# Shaping a minibinder against a thioredoxin family protein

The target is a thioredoxin family protein from Desulfobulbales, or possibly one domain of it: MVSIQIAAPPGSLCKQTEQCIAQLIEDQGLDCSVELVHDFDTIIELGVYAIPGLLIDGTLKSVGRVPEIHELIDWLGLGQAP

The starting design is a helical minibinder of 90 residues: SEEEEEEEEEEEEEEEIEELILILKFNIKIAKYLKKMSKKGKNKKSKEKFKKLKKKVKKEVNKALKQVNGKSKELKKIFKDLLKELEEIN

The site on the target has two neighbouring parts. The Pro9–Pro10–Gly11 loop leads into a helix bearing Ser12, Leu13 and Lys15. Beside it lies a largely hydrophobic patch of Phe40, Ile43, Ile44, Tyr49, Ala50 and Ile51. The binder's helix 1 runs across both parts, while helix 2 reaches target Tyr49, Ala50 and Gly64.

All structures here are predicted, and binding outcomes are computed from their interfaces rather than measured. Every edit is to the binder, and each trial is compared with the parent, the best design so far.

## Contacts at target Tyr49 and Ser12

Q: Trial 1 makes p.Leu34Phe in helix 1. What happens?

A: Predicted binding is about unchanged, so the starting design remains the parent. Leucine and phenylalanine both rest against target Tyr49, and the aromatic ring finds no additional partner.

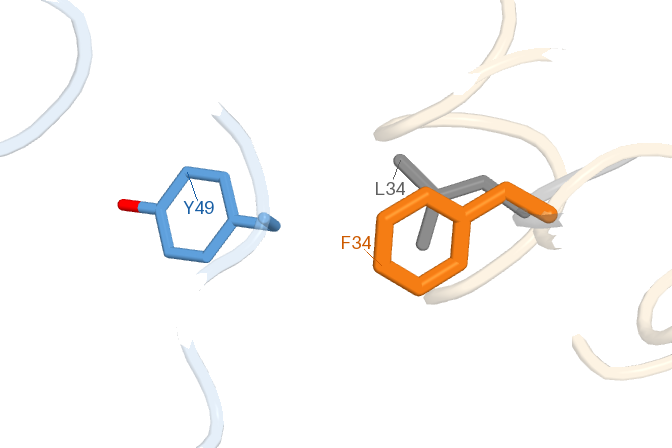
The p.Leu34Phe edit beside target Tyr49, with the old side chain gray, the new one orange and target residues blue. The close-ups each come from a single predicted structure, whose polar contacts are dashed; the text goes by what most predictions agree on, which may be fewer bonds.

Q: What does trial 2, p.Glu19Asp + p.Leu22Ile + p.Tyr33Phe, do in helix 1?

A: It is predicted to leave binding much as it is, and the parent stays. The shorter Asp19 still hydrogen-bonds to target Ser12 but loses Leu13. Ile22 keeps the contact with target Pro9, and Phe33 the one with target Ile44, suggesting that the tyrosine hydroxyl is dispensable.

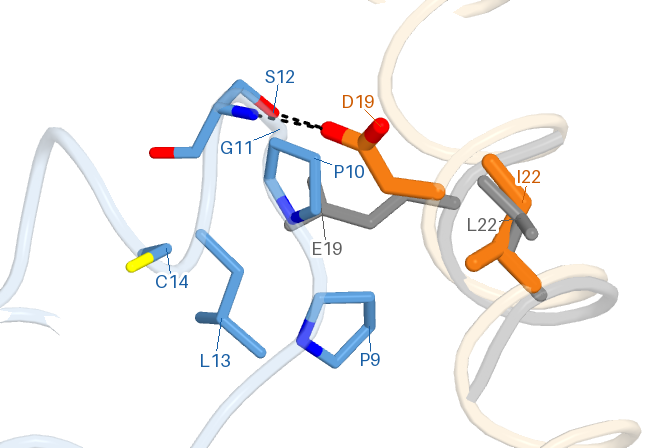
The p.Glu19Asp and p.Leu22Ile edits beside target Pro9 to Cys14.

Q: How does p.Glu19Asp fare alone, in trial 3?

A: The prediction is again level with the parent, which is kept. Like glutamate, aspartate hydrogen-bonds to target Ser12 and to the backbone of Ser12 and Leu13. Either acid seems able to reach the start of this target helix.

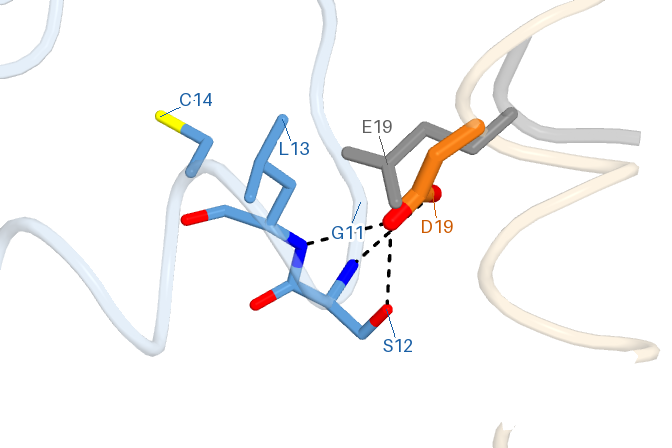
The p.Glu19Asp edit beside target Gly11, Ser12, Leu13 and Cys14.

## The hydrophobic patch and helix 2

Q: Trial 4 combines p.Phe26Val + p.Asn27Tyr + p.Lys56Met. What is the result?

A: This design is predicted to bind far more weakly and is set aside. Phe26 lies against target Phe40, Ile43 and Ile51; the smaller valine loses Ile43, though it reaches Pro9. Tyr27 keeps the hydrogen bond to the target Ile51 backbone and adds contact with Ala50, while Met56 loses lysine's hold on target Gly64. Binder Ile30 also leaves target Phe40. Poorer filling of the patch is a plausible cause, but the edits are not separated.

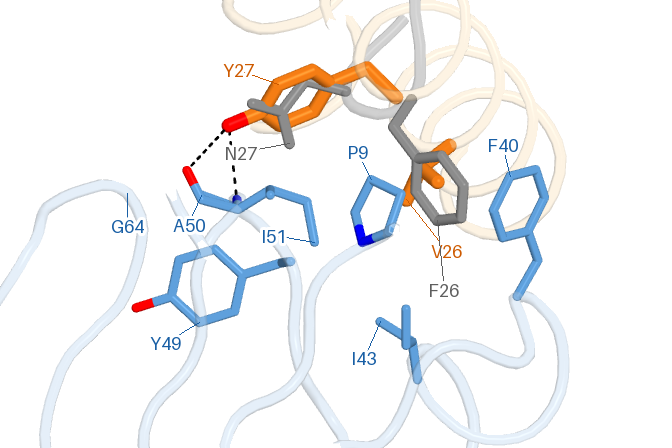
The p.Phe26Val and p.Asn27Tyr edits among target Pro9, Phe40, Ile43, Ala50 and Ile51.

Q: What comes of p.Glu4Leu + p.Lys49Leu + p.Lys56Met in trial 5?

A: No real change in binding is predicted, and the parent stands. Position 4 has no steady target contact either way, and binder Leu49 meets target Tyr49 as lysine does. Met56 touches target Ala50 and Gly64 without lysine's backbone hydrogen bond. That bond appears expendable, which points to positions 26 and 27 as the likelier trouble in trial 4.

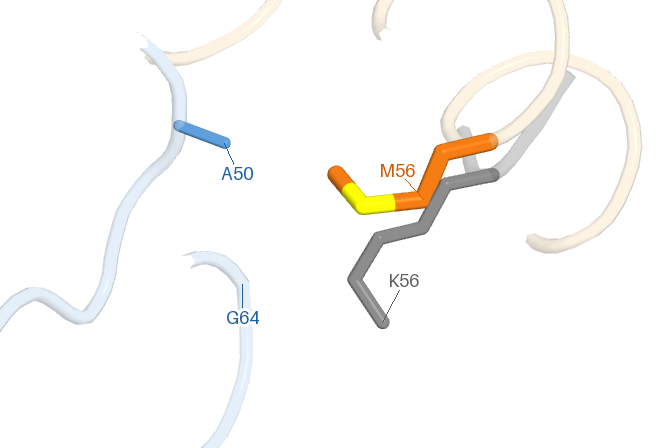
The p.Lys56Met edit beside target Ala50 and Gly64.

Q: Trial 6 brings p.Glu19Asp + p.Ile30Thr + p.Glu60Lys. How does it compare?

A: The combination is predicted to impair binding and is dropped. Ile30 spans target Phe40, Ile44 and Tyr49, whereas the smaller, more polar threonine keeps only Tyr49. The binder shifts, Asp19 only grazes target Ser12 and Leu13, and Asn27 loses its bond to the target Ile51 backbone. Lys60 loses a faint contact with target Gly64. Since Asp19 alone is tolerated, Thr30 is a reasonable but unproven suspect.

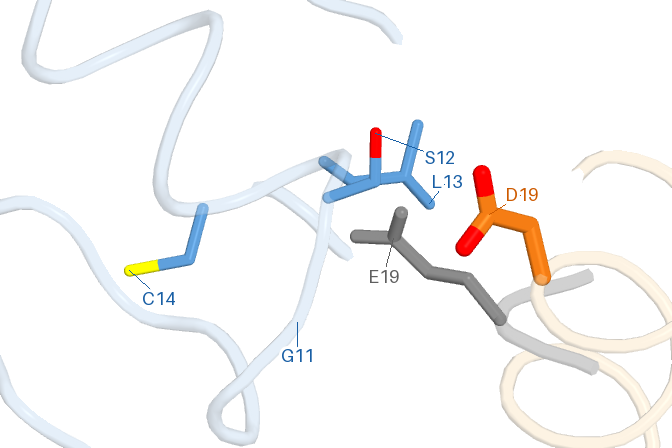
The p.Glu19Asp edit beside target Gly11 to Cys14.

Q: What does p.Lys49Asn do in trial 7?

A: Binding is expected to hold steady, so the parent is unchanged. Asparagine in helix 2 still lies against target Tyr49. With lysine, leucine and asparagine all accommodated, this position seems to need no particular charge.

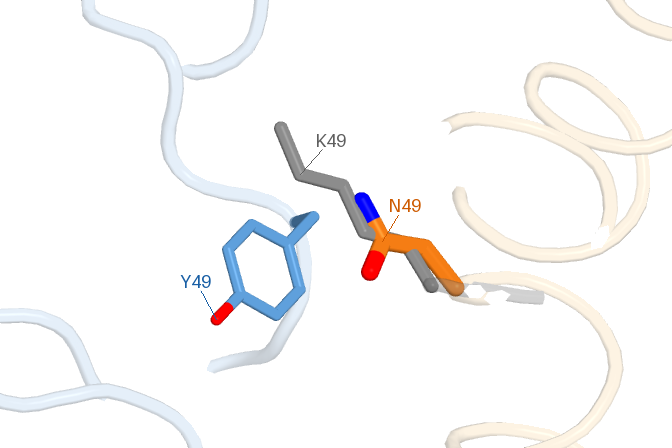
The binder's p.Lys49Asn edit beside target Tyr49.

Q: And p.Leu34Gly, in trial 8?

A: Glycine is predicted to impair binding, and the parent keeps its leucine. Removing the side chain removes this position's contact with target Tyr49, and glycine may also loosen helix 1. Taken with trial 1, this suggests that a sizeable hydrophobic side chain matters more than its exact shape.

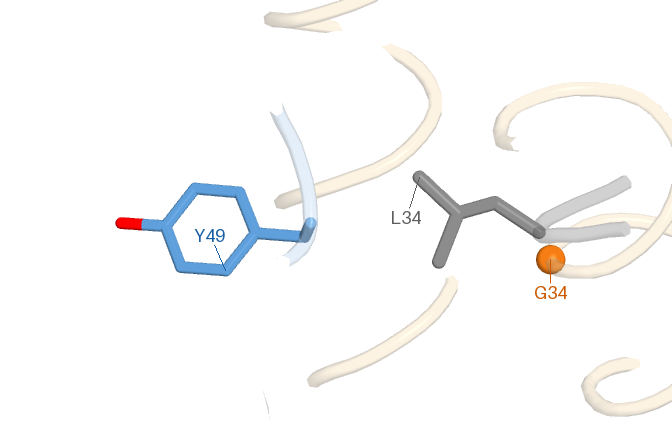
The p.Leu34Gly edit beside target Tyr49.

## Around target Phe40, Ala50 and Ile51

Q: Trial 9 makes p.Lys29His in helix 1. What follows?

A: The variant is predicted to bind more weakly and is not kept. Histidine retains lysine's contact with target Phe40 and adds a hydrogen bond to target Asp41. However, the binder shifts: Glu19 loses target Gly11 and its bond to the Leu13 backbone, and Ile23 leaves target Pro9. The new bond may come at the expense of the other end of the site.

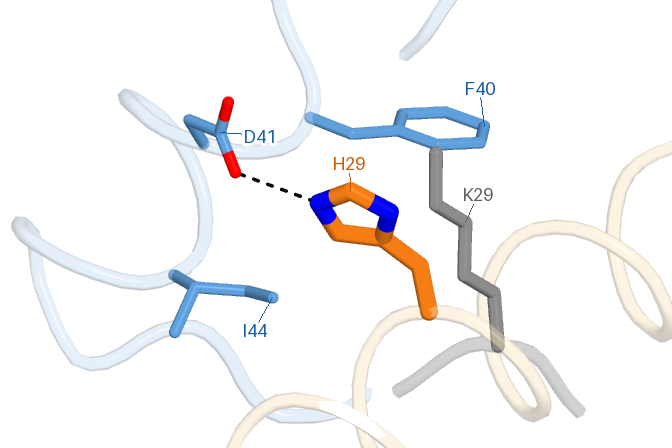
The p.Lys29His edit beside target Phe40, Asp41 and Ile44.

Q: How does trial 10, p.Leu53Pro, turn out?

A: It is predicted to impair binding, so the parent stays. Leu53 rests on target Ala50; proline touches target Tyr49 instead, and binder Lys49 loses its contact with that ring. Proline lacks the backbone NH that a helix relies on, so it probably distorts helix 2.

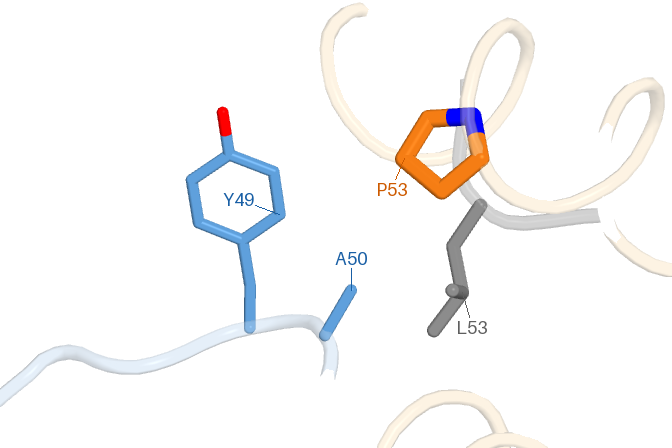
The p.Leu53Pro edit beside target Tyr49 and Ala50.

Q: What is the effect of p.Asn27Asp in trial 11?

A: The design is predicted to bind more weakly and is discarded. Asn27 hydrogen-bonds to the target Ile51 backbone, but aspartate loses that bond and only brushes Ala50 and Ile51. Binder Ile23, Ile30 and Leu53 lose contacts too. Aspartate cannot donate a side-chain hydrogen bond as asparagine can, and its charge likely suits these hydrophobic surroundings poorly.

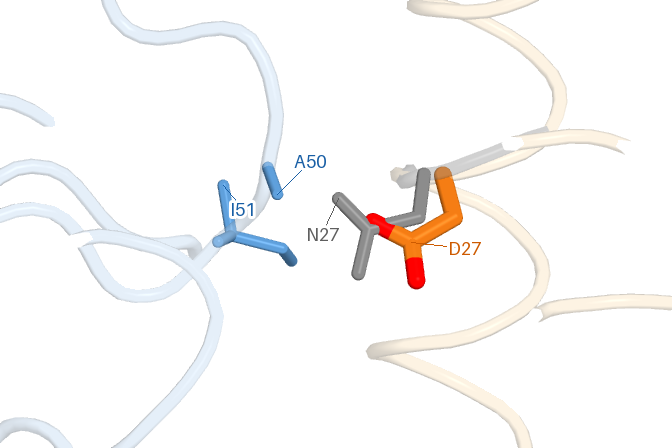
The p.Asn27Asp edit beside target Ala50 and Ile51.

Q: Trial 12 joins p.Glu19Asp + p.Lys56Gln + p.Glu87Asp. What changes?

A: Predicted binding hardly moves, and the parent is retained. Asp19 keeps the hydrogen bonds to target Ser12 and Leu13, and Gln56 the one to the target Gly64 backbone, although both pack less closely. Position 87, in helix 3, makes no steady target contact.

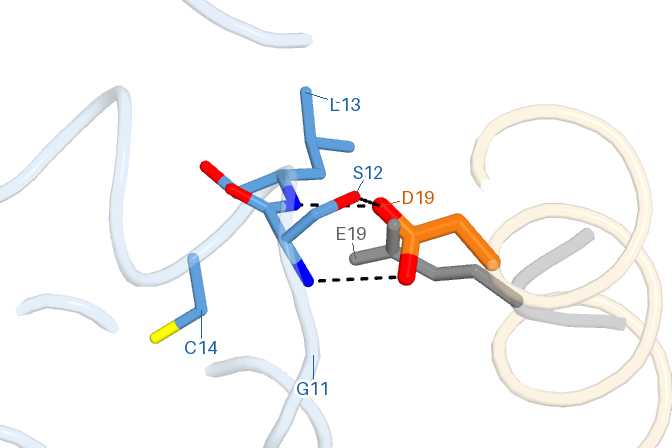
The p.Glu19Asp edit beside target Gly11, Ser12, Leu13 and Cys14.

Q: What about p.Lys29Arg, in trial 13?

A: Arginine is predicted to bind about as well as lysine, leaving the parent in place. It keeps the contact with target Phe40. Set against histidine, this suggests that a long, flexible, basic side chain suits the position.

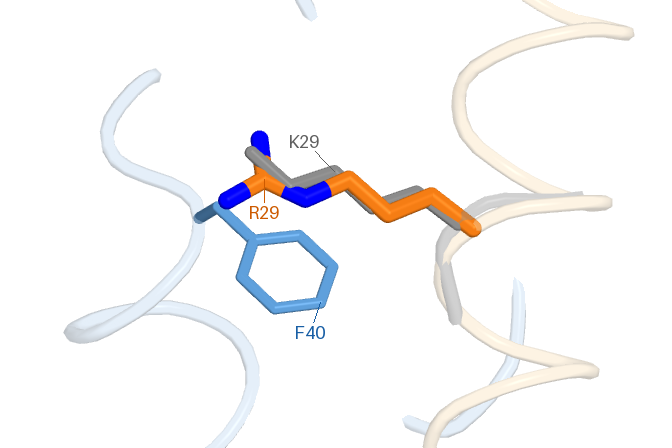
The p.Lys29Arg edit beside target Phe40.

## The Pro9–Lys15 stretch and the edges of the site

Q: Trial 14 makes p.Ile23Asp in helix 1. What is the outcome?

A: The edit is predicted to improve binding greatly, and this design becomes the parent. Ile23 makes only nonpolar contacts, with target Pro9 and Ile51. Asp23 keeps Ile51, touches Gly11 and Leu13, and hydrogen-bonds to the backbone of Ser12 and Leu13. The first turn of a helix has unpaired NH groups and a partial positive charge, so the carboxylate probably acts as a cap.

Binder Glu19 gives up its hydrogen bonds there and forms a salt bridge with target Lys15, while Leu22 gains target Pro10. Each acid now has its own partner, which may explain the size of the gain.

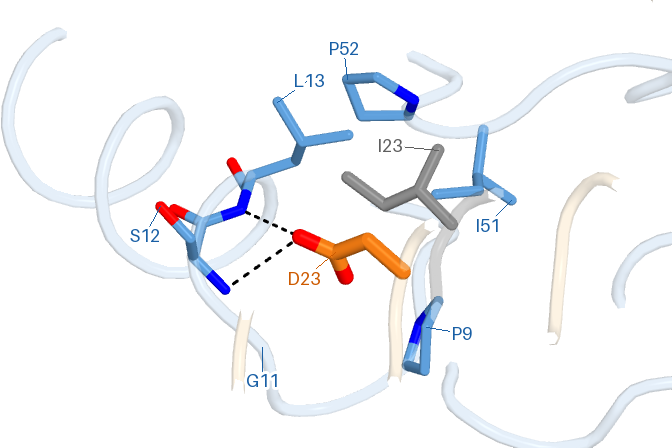
The p.Ile23Asp edit among target Pro9, Gly11, Ser12, Leu13 and Ile51.

Q: How does p.Glu19Asp + p.Leu22Lys + p.Phe26Trp fare in trial 15?

A: The set is predicted to impair binding severely, so the Asp23 parent stays. Trp26 touches the same target residues as phenylalanine. Lys22 trades packing against target Pro10 for a bond to its backbone. Asp19 bonds to the target Ser12 backbone but loses the Lys15 salt bridge, and Asp23 loses both its backbone hydrogen bonds. Losing that cap is the likely cost, though no single edit can be blamed.

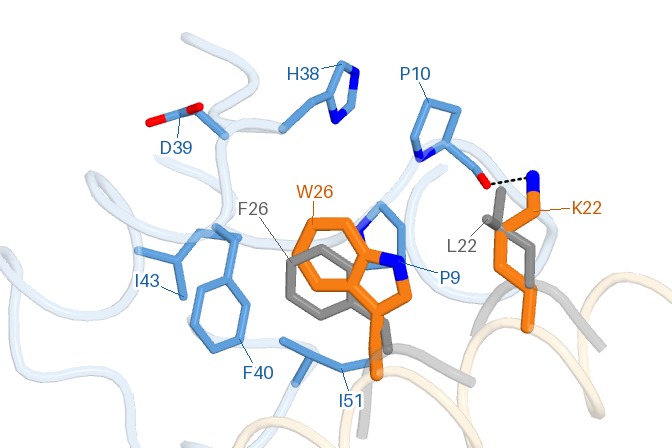
The p.Phe26Trp and p.Leu22Lys edits near target Pro9, Pro10, Phe40, Ile43 and Ile51.

Q: What does p.Leu20Ile + p.Lys49Arg + p.Lys56Asn do in trial 16?

A: This design is predicted to bind more tightly and becomes the parent, carrying all three edits alongside Asp23. Ile20 grazes target Ser12, where leucine has no steady contact. Arg49 lies against target Tyr49 as lysine does, and Asn56 loses contact with target Gly64. These contacts do not explain the gain, and no edit can take individual credit.

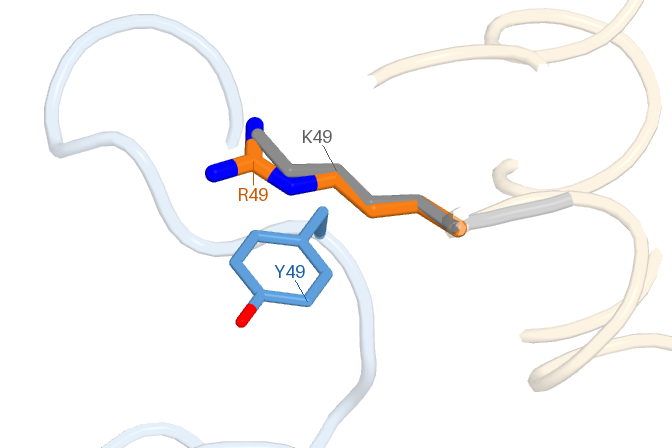
The binder's p.Lys49Arg edit beside target Tyr49.

Q: Trial 17 applies p.Glu19Asp to this parent. What happens?

A: Binding is predicted to stay about the same, and Glu19 is kept. Aspartate preserves the salt bridge with target Lys15, though it no longer packs against that residue, and binder Leu53 loses target Ala50. This tolerance makes Lys22 or Trp26 the likelier cause in trial 15.

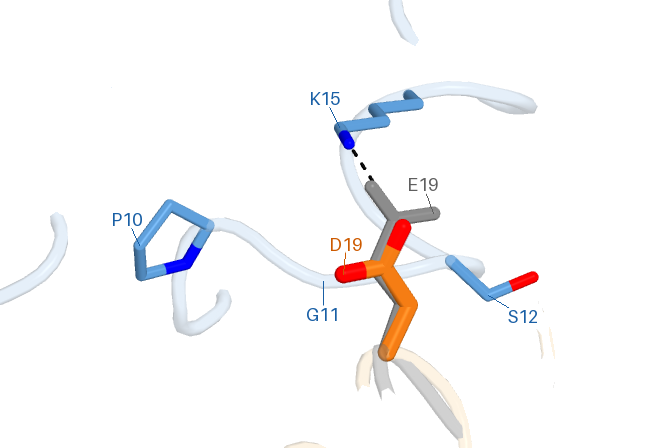
The p.Glu19Asp edit beside target Pro10, Gly11, Ser12 and Lys15.

## The interface as a whole

The best design overall comes from trial 16 and carries p.Leu20Ile + p.Ile23Asp + p.Lys49Arg + p.Lys56Asn. It is predicted to bind far more tightly than the start, with a confidently modelled interface.

Its sequence is: SEEEEEEEEEEEEEEEIEEIILDLKFNIKIAKYLKKMSKKGKNKKSKERFKKLKKNVKKEVNKALKQVNGKSKELKKIFKDLLKELEEIN

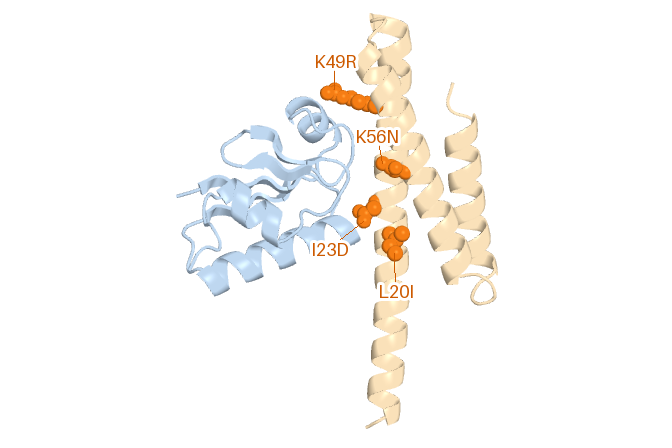
The final complex, with the target pale blue, the binder pale orange and side chains that differ from the start as orange spheres.

Q: What does this target want from a binder?

A: Above all, the predictions favor aspartate at binder position 23, bonded to the backbone of target Ser12 and Leu13, with either acid at 19 paired with target Lys15. Across the hydrophobic surface they favor Leu22 at the target's prolines, Phe26 and Ile30 in the patch, an aromatic ring at 33 against target Ile44, and leucine or phenylalanine at 34 against target Tyr49. Neutral Asn27 supplies a bond to the target Ile51 backbone, lysine or arginine at 29 meets target Phe40, and Leu53 covers target Ala50. Binder positions 49 and 56 accept varied side chains.

The predictions disfavor aspartate at 27, histidine at 29, glycine at 34 and proline at 53. Less certainly, since these edits come only in combinations, they argue against smaller side chains at 26 or 30, tyrosine at 27, and lysine at 22 together with tryptophan at 26.